Researcher: The target is a SnoaL-like domain-containing protein.

Target sequence: MYHAIIRARVRSLWRRIGTGDYRAAVATAAPDLRFRFAGDTPLGAELVGRDGFEEWFRALYQRFPGIRLTAREVLVRGWPWRTTVVVRLDVAATLADGTPYRNEAVQWITLRWGRMTADEVLEDTKALDEACRRQDAAVAAATA

Starting binder: SESIITDQDILNNAEIILYAADDPKALYEEDKKPWDKSDKSKLSKQELEERELFFRLAAPVLAKVLAERAAQ

Co-folded model of the target and the binder:
Amino acid sequence: MYHAIIRARVRSLWRRIGTGDYRAAVATAAPDLRFRFAGDTPLGAELVGRDGFEEWFRALYQRFPGIRLTAREVLVRGWPWRTTVVVRLDVAATLADGTPYRNEAVQWITLRWGRMTADEVLEDTKALDEACRRQDAAVAAATA
Amino acid sequence: SESIITDQDILNNAEIILYAADDPKALYEEDKKPWDKSDKSKLSKQELEERELFFRLAAPVLAKVLAERAAQ
């Protein structure tokens, strides 16, 4: 029963993020949230706190306007004092040159009493880095 | 290692999950089971205190949810 409630709330959260309302994720964060986005890429991050977490999302949507993030599967383990949530995400965007970017991500979350205290994201970092380079080149060409 | 979690966070979580439950009393009892079966000597002092606070705060929330549903 508890796990089903958490799954539904996580799916609802990702639906709001998918419409561009990423502040919904920031609202669930503990003040000292530990956030890691894996990889030596323009979106790679290892930070603490809500402000950095919000800025990371802002940077994501600035680089990829109209990016689509879809929760494909949500797994929940544990109890209210420490819950592990794993989300499989589909990532899709149309780059500035009209070409598609696609990725798959895994998000590993720790919740404590409904607050997100840790959030670690892994995806195909080579694909992401290549998409960032393509996007930056396309934007530069359009403004030249 | 400890996140900043407040009494209000624990109360808000209790409200969220009990109001969302189809059977709030069953949920309240379900959340007790892992604690009743756990080796409490392996739990931190903070974990034990948070558990006690959660169930103390959640009991009146449960009563409120049940009363509101009975009035509908």

Modeller: The structures and outcomes discussed here are computed predictions, unverified by measurement.

Researcher: Is the p.Glu29Asn/p.Trp35Phe binder worth synthesizing for tighter binding?

Modeller: No, it is predicted to bind far worse than the starting design. In the binder's second helix, Trp35 rests against target Trp81, while Glu29 has no stable contact. The variant cannot be placed reliably on the target, so contacts cannot explain the loss.

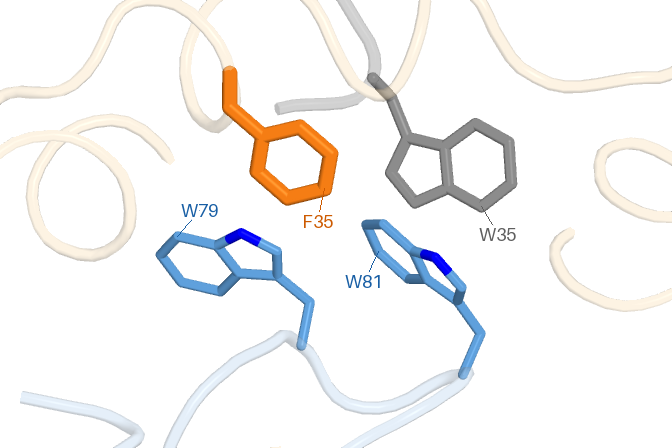
p.Trp35Phe, overlaid on the earlier pose near target Trp79 and Trp81, with the old side chain gray, the new orange and target residues blue. Only one of the repeated predictions is pictured each time, with dashes for its possible hydrogen bonds; the text follows the consensus of the predictions, so the two can differ.

Researcher: Does p.Asp9Glu/p.Ile10Trp/p.Asp23Val bind worse than the starting design?

Modeller: Yes, far worse in the prediction, with no dependable pose. Binder Asp9 originally forms a salt bridge with target Arg115, Ile10 meets target Trp113, and Asp23 grazes target Met1. Larger side chains at 9 and 10 may not fit.

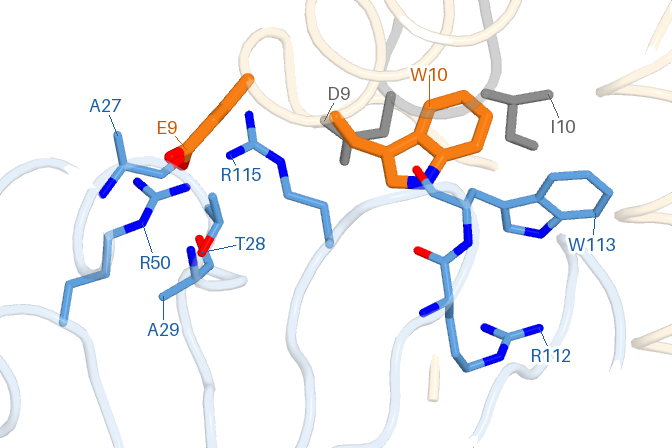
p.Asp9Glu/p.Ile10Trp, overlaid on the earlier pose near target Arg112, Trp113 and Arg115.

Researcher: Should p.Glu2Leu/p.Pro34Val be avoided?

Modeller: No, predicted binding improves greatly, and both replacements carry forward as the best design so far. Binder Glu2 only brushes target Asp32, whereas Leu2 lies against target Arg112. Val34 keeps proline's contacts with target Trp79 and Trp81, and may steady the second helix by restoring a backbone NH. Binder Asp23 also gains contact with target Met1, and binder Arg51 with target Trp81 and Trp113. Neither replacement can be credited alone.

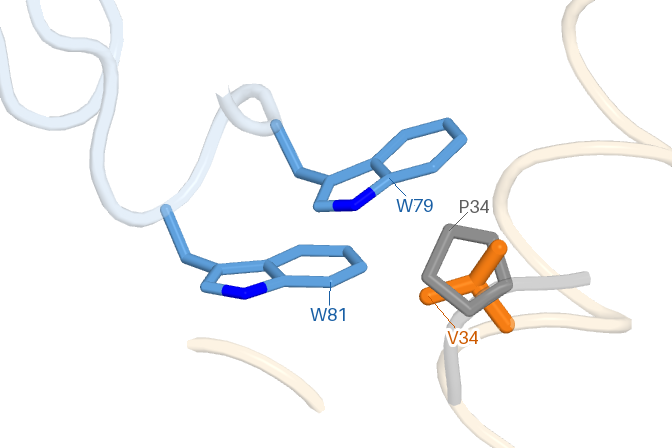
p.Pro34Val beside target Trp79 and Trp81.

Researcher: Building on that, is p.Glu30Gln/p.Val34Gly/p.Trp35Phe worth making?

Modeller: No, it is expected to bind worse. Binder position 30 loosens its contact with target Trp79, and Gly34 hardly reaches target Trp79 or Trp81, although Phe35 still meets the latter. Glycine removes a nonpolar side chain and favors helices poorly, which may contribute.

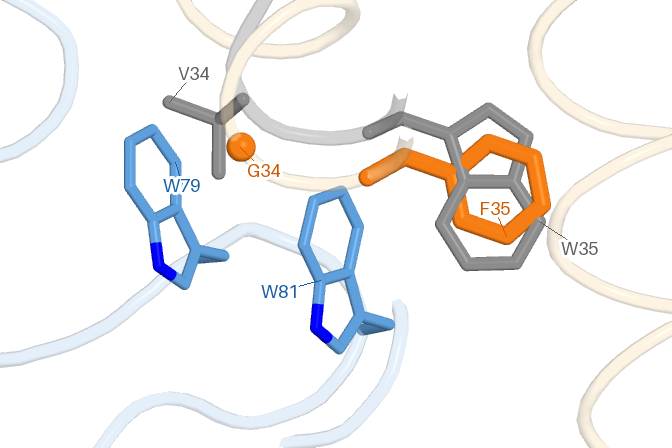
p.Val34Gly/p.Trp35Phe beside target Trp79 and Trp81.

Researcher: Is p.Leu2Gln/p.Phe54Leu worse than the best design so far?

Modeller: Yes, modelled binding is far weaker. Binder Gln2 lets go of target Arg112, while Leu54, like phenylalanine, contacts target Trp113. Contacts with target Met1, Tyr2 and Pro80 are lost elsewhere, suggesting that the binder sits differently.

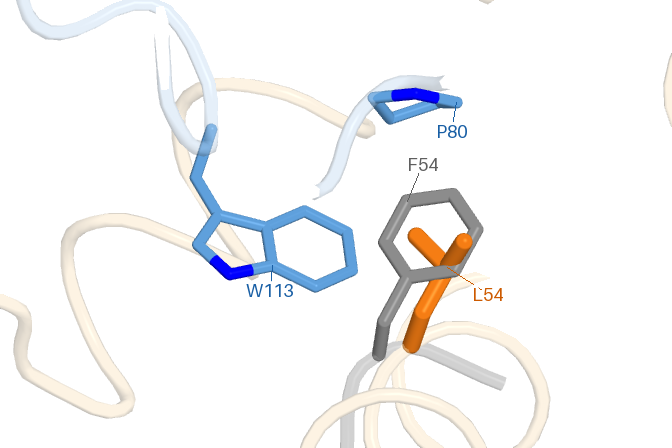
p.Phe54Leu near target Pro80 and Trp113.

Researcher: Should I avoid p.Ile4Asn/p.Asp9Gln?

Modeller: Yes, predicted binding drops sharply. Binder Ile4 nestles against target Pro31 and Asp32, with a backbone hydrogen bond to the latter, and Asn4 keeps none of this. Uncharged Gln9 loses the salt bridge to target Arg115. Neighboring binder loop residues shed contacts too, although binder Ile17 gains one with target Pro80.

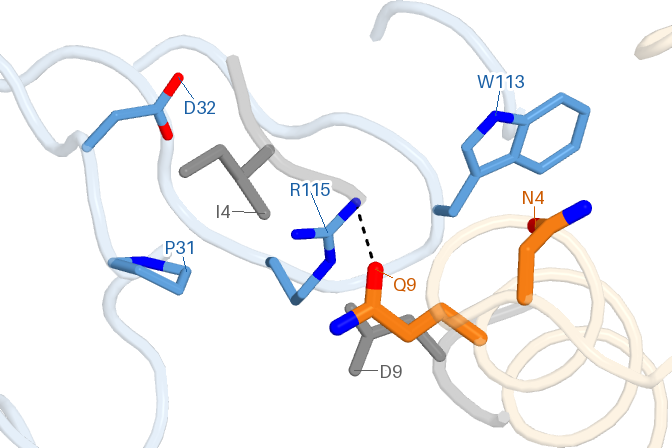
p.Ile4Asn/p.Asp9Gln with target Pro31, Asp32, Trp113 and Arg115.

Researcher: Would p.Asp22Phe/p.Glu30Gln be worth synthesizing?

Modeller: No, the prediction is weaker binding. Binder loop position 22 only skims target Met1 with either side chain, so the ring adds little contact. Gln30 no longer holds target Trp79, and binder Ile17 and Leu27 lose target Ile5 and Tyr2, respectively.

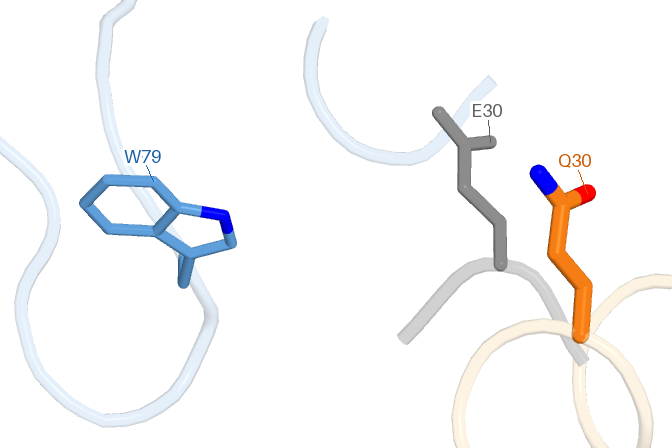
p.Glu30Gln near target Trp79.

Researcher: Does p.Ile16Met/p.Phe54Ile bind worse than the best design so far?

Modeller: Yes, it is computed to be far worse. Binder position 16 still meets target Arg9, and 54 still meets target Trp113, but contacts with target Met1, Tyr2 and Pro80 disappear elsewhere. The Leu54 design shows the same losses, so the Phe54 ring may help seat the binder, though neither design isolates it.

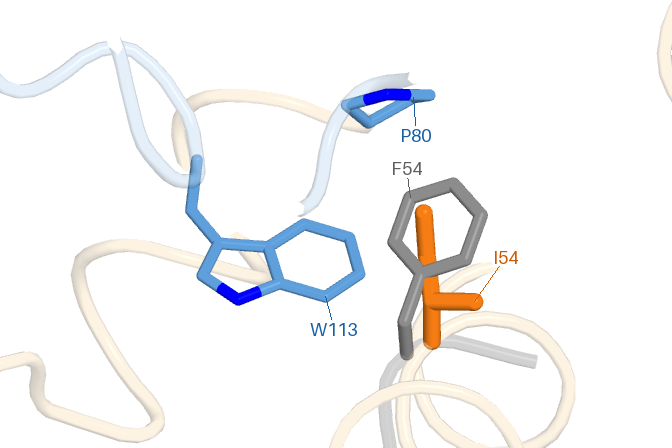
p.Phe54Ile near target Pro80 and Trp113.

Researcher: Is p.Ile4Met/p.Ile5Phe one to avoid?

Modeller: Yes, expected binding falls. Binder Met4 trades the contacts with target Pro31 and Asp32 for a backbone hydrogen bond to target Arg115. Phe5 retains target Arg112, Trp113 and Arg115, but binder Leu2, Ser3 and Asp9 lose packing. The loop seems to need the right shape as well as hydrophobicity.

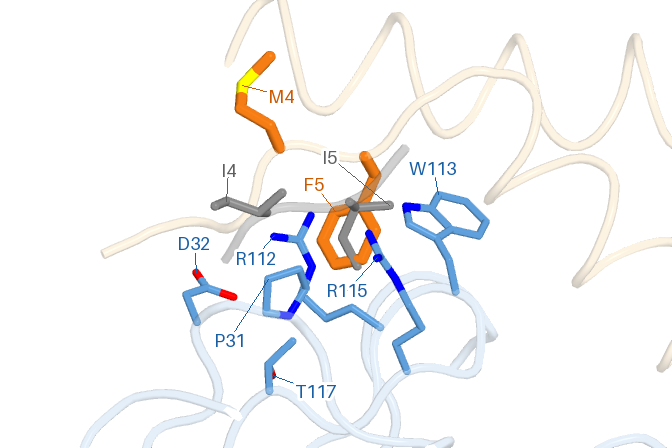
p.Ile4Met/p.Ile5Phe with target Pro31, Asp32, Arg112, Trp113 and Arg115.

Researcher: Is p.Asn13Lys/p.Ala20Val worth making for tighter binding?

Modeller: No, it is predicted to bind far worse, and its placement is uncertain. In the binder's first helix, Asn13 touches target Trp113 and hydrogen-bonds to the backbone of target Gly114, while Ala20 fits against target Ile5. Either snug site may lack room for a bigger residue.

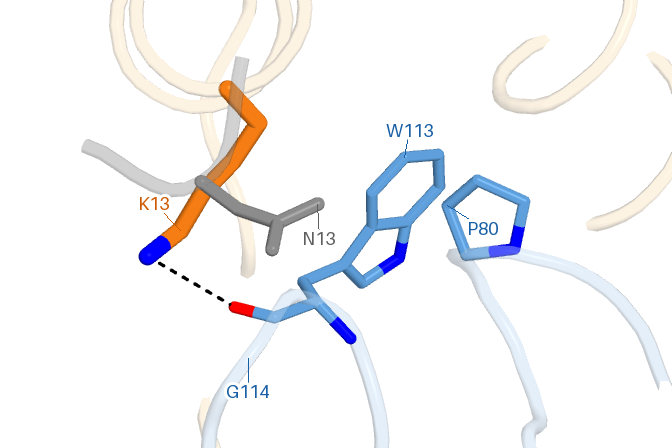
p.Asn13Lys near target Pro80, Trp113 and Gly114.

Researcher: Is p.Leu2Thr/p.Ile4Arg/p.Ile10His a weaker binder than the best design so far?

Modeller: Yes, much weaker as modelled, without a trustworthy pose. Binder Leu2 normally covers target Arg112, Ile4 covers target Pro31 and Asp32, and Ile10 covers target Trp113. All become more polar, plausibly sacrificing nonpolar packing.

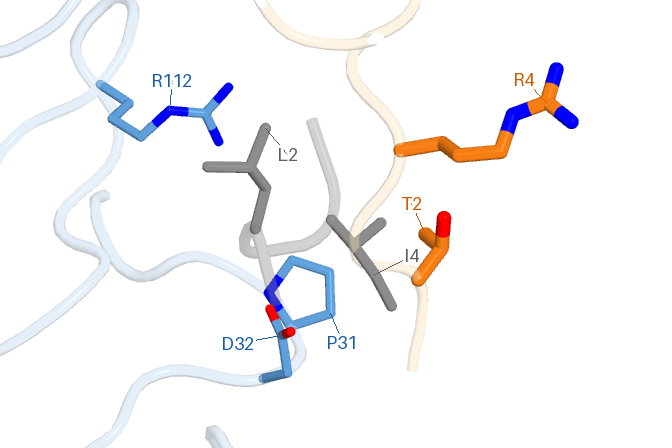
p.Leu2Thr/p.Ile4Arg, overlaid on the earlier pose near target Pro31, Asp32 and Arg112.

Researcher: Should p.Ile17Leu/p.Arg51Lys be avoided?

Modeller: Yes, computed binding falls steeply, and no reliable pose emerges. Binder Ile17 sits against target Tyr2 and Ile5, and binder Arg51 spans target Trp81 and Trp113. Both replacements are conservative, so details of shape may matter, but the cause is unresolved.

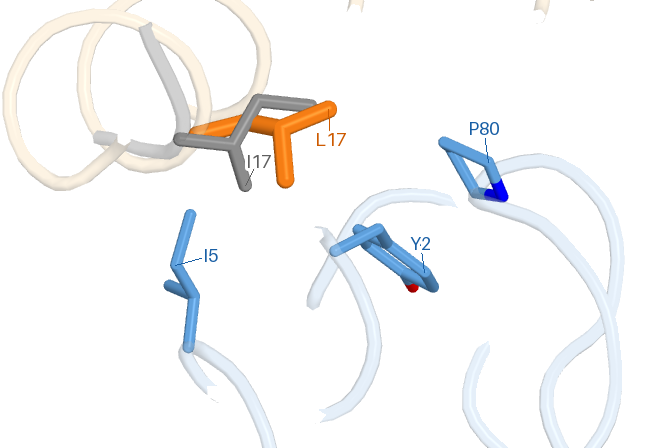
p.Ile17Leu, overlaid on the earlier pose near target Tyr2, Ile5 and Pro80.

Researcher: Does p.Ser3Tyr/p.Glu30Ser merit synthesis?

Modeller: No, it is expected to bind far worse. Binder position 3 stays against target Thr117, but its backbone hydrogen bond moves from target Arg112 to Asp32, perhaps because tyrosine's bulk shifts the loop. The short Ser30 loses target Trp79, and binder Leu2, Ile17 and Asp23 also lose contacts.

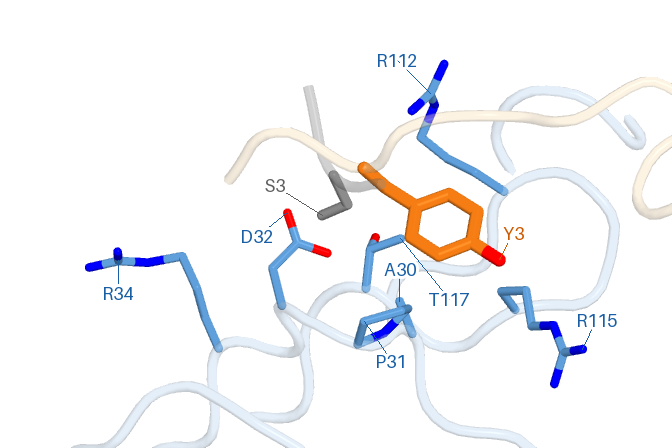
p.Ser3Tyr with target Asp32, Arg112 and Thr117.

Researcher: Is p.Tyr28Phe/p.Asp31Leu/p.Trp35Phe worse than the best design so far?

Modeller: No, it is predicted to bind better, and all three replacements carry forward. Binder Asp31 contacts target Pro80, whereas Leu31 also reaches target Trp79, and a nonpolar side chain plausibly suits those rings better than a charge. Phe35 keeps target Trp81, position 28 has no stable contact either way, and binder Asp23 loses target Met1. Leu31 is a reasonable explanation, but its effect is not isolated.

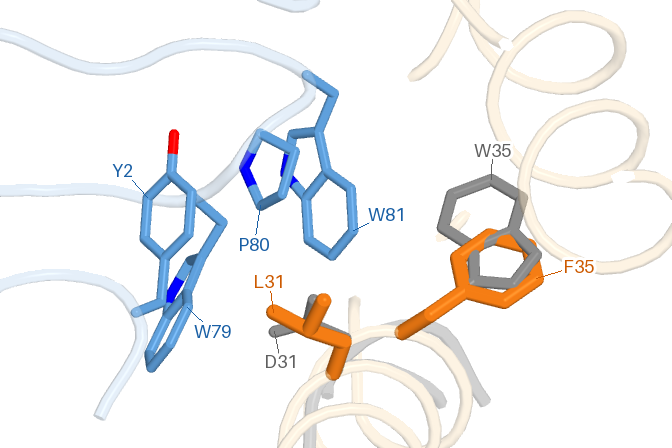
p.Asp31Leu/p.Trp35Phe with target Tyr2, Trp79, Pro80 and Trp81.

Researcher: In that design, should I avoid p.Glu30Gln/p.Arg51Ile/p.Lys64Glu?

Modeller: Not necessarily; predicted binding is about the same, so they are not adopted. Here binder Gln30 keeps target Trp79, and Ile51 keeps target Trp81 and Trp113, suggesting that neither contact requires a charge. Position 64 stays off the interface, while binder Phe55 loses target Trp81.

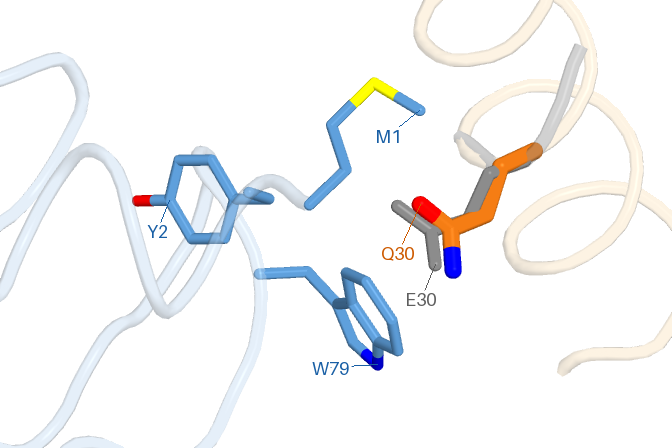
p.Glu30Gln near target Met1, Tyr2 and Trp79.

Researcher: Is p.Val61Ile/p.Lys64Glu worth synthesizing?

Modeller: Probably not; modelled binding looks unchanged, and the best design so far stands. Neither position in the binder's third helix steadily contacts the target before or after. Binder Asp23 regains target Met1 without evident benefit.

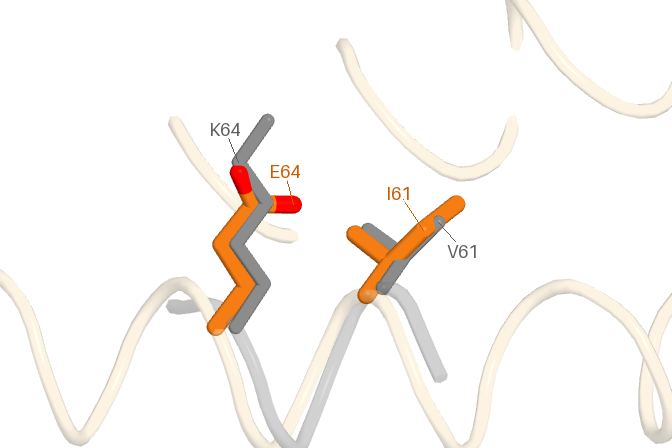
p.Val61Ile/p.Lys64Glu, with no target residue close enough to draw.

Researcher: Which design is best overall?

Modeller: The one carrying p.Glu2Leu/p.Tyr28Phe/p.Asp31Leu/p.Pro34Val/p.Trp35Phe. It is predicted to bind far better than the start, with a confidently modelled interface.

Final sequence: SLSIITDQDILNNAEIILYAADDPKALFEELKKVFDKSDKSKLSKQELEERELFFRLAAPVLAKVLAERAAQ

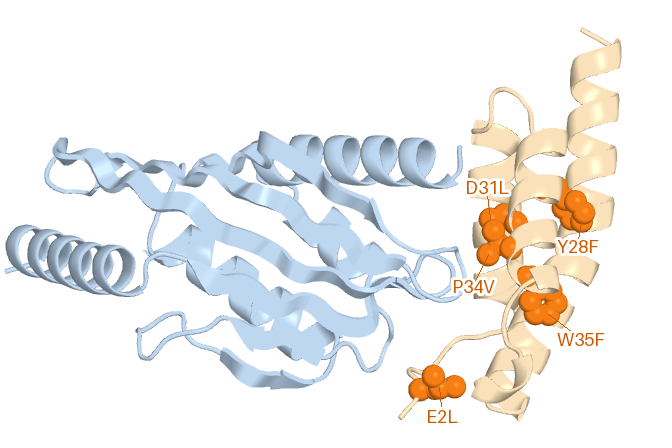
The whole final complex, with the target pale blue, the binder pale orange and side chains that differ from the start as orange spheres.

Researcher: What does this target want from a binder?

Modeller: The predictions favor nonpolar cover for the target's Trp79, Pro80 and Trp81 loop, supplied by binder Leu31, Val34, Phe35 and Phe55. Target Trp113 is surrounded by binder Ile5, Ile10, aromatic Phe54 and position 51, where arginine or isoleucine serves. The binder's opening loop does best with Leu2, a small Ser3 and branched Ile4, while binder Ile17, Ala20 and Leu27 give nonpolar contact with the target's N-terminal stretch.

The favored polar contacts are salt bridges from binder Asp9 and Glu50 to target Arg115 and Arg112, respectively, with compact binder Asn13 beside target Gly114.

In the binder, the predictions argue against polar residues at 2 and 4, extra bulk at 3, 5, 10, 13 or 20, serine at 30, glycine at 34 and losing the ring at 54. Even the conservative p.Ile17Leu/p.Arg51Lys fares badly. Because every design combines replacements, these preferences at single positions remain inferences.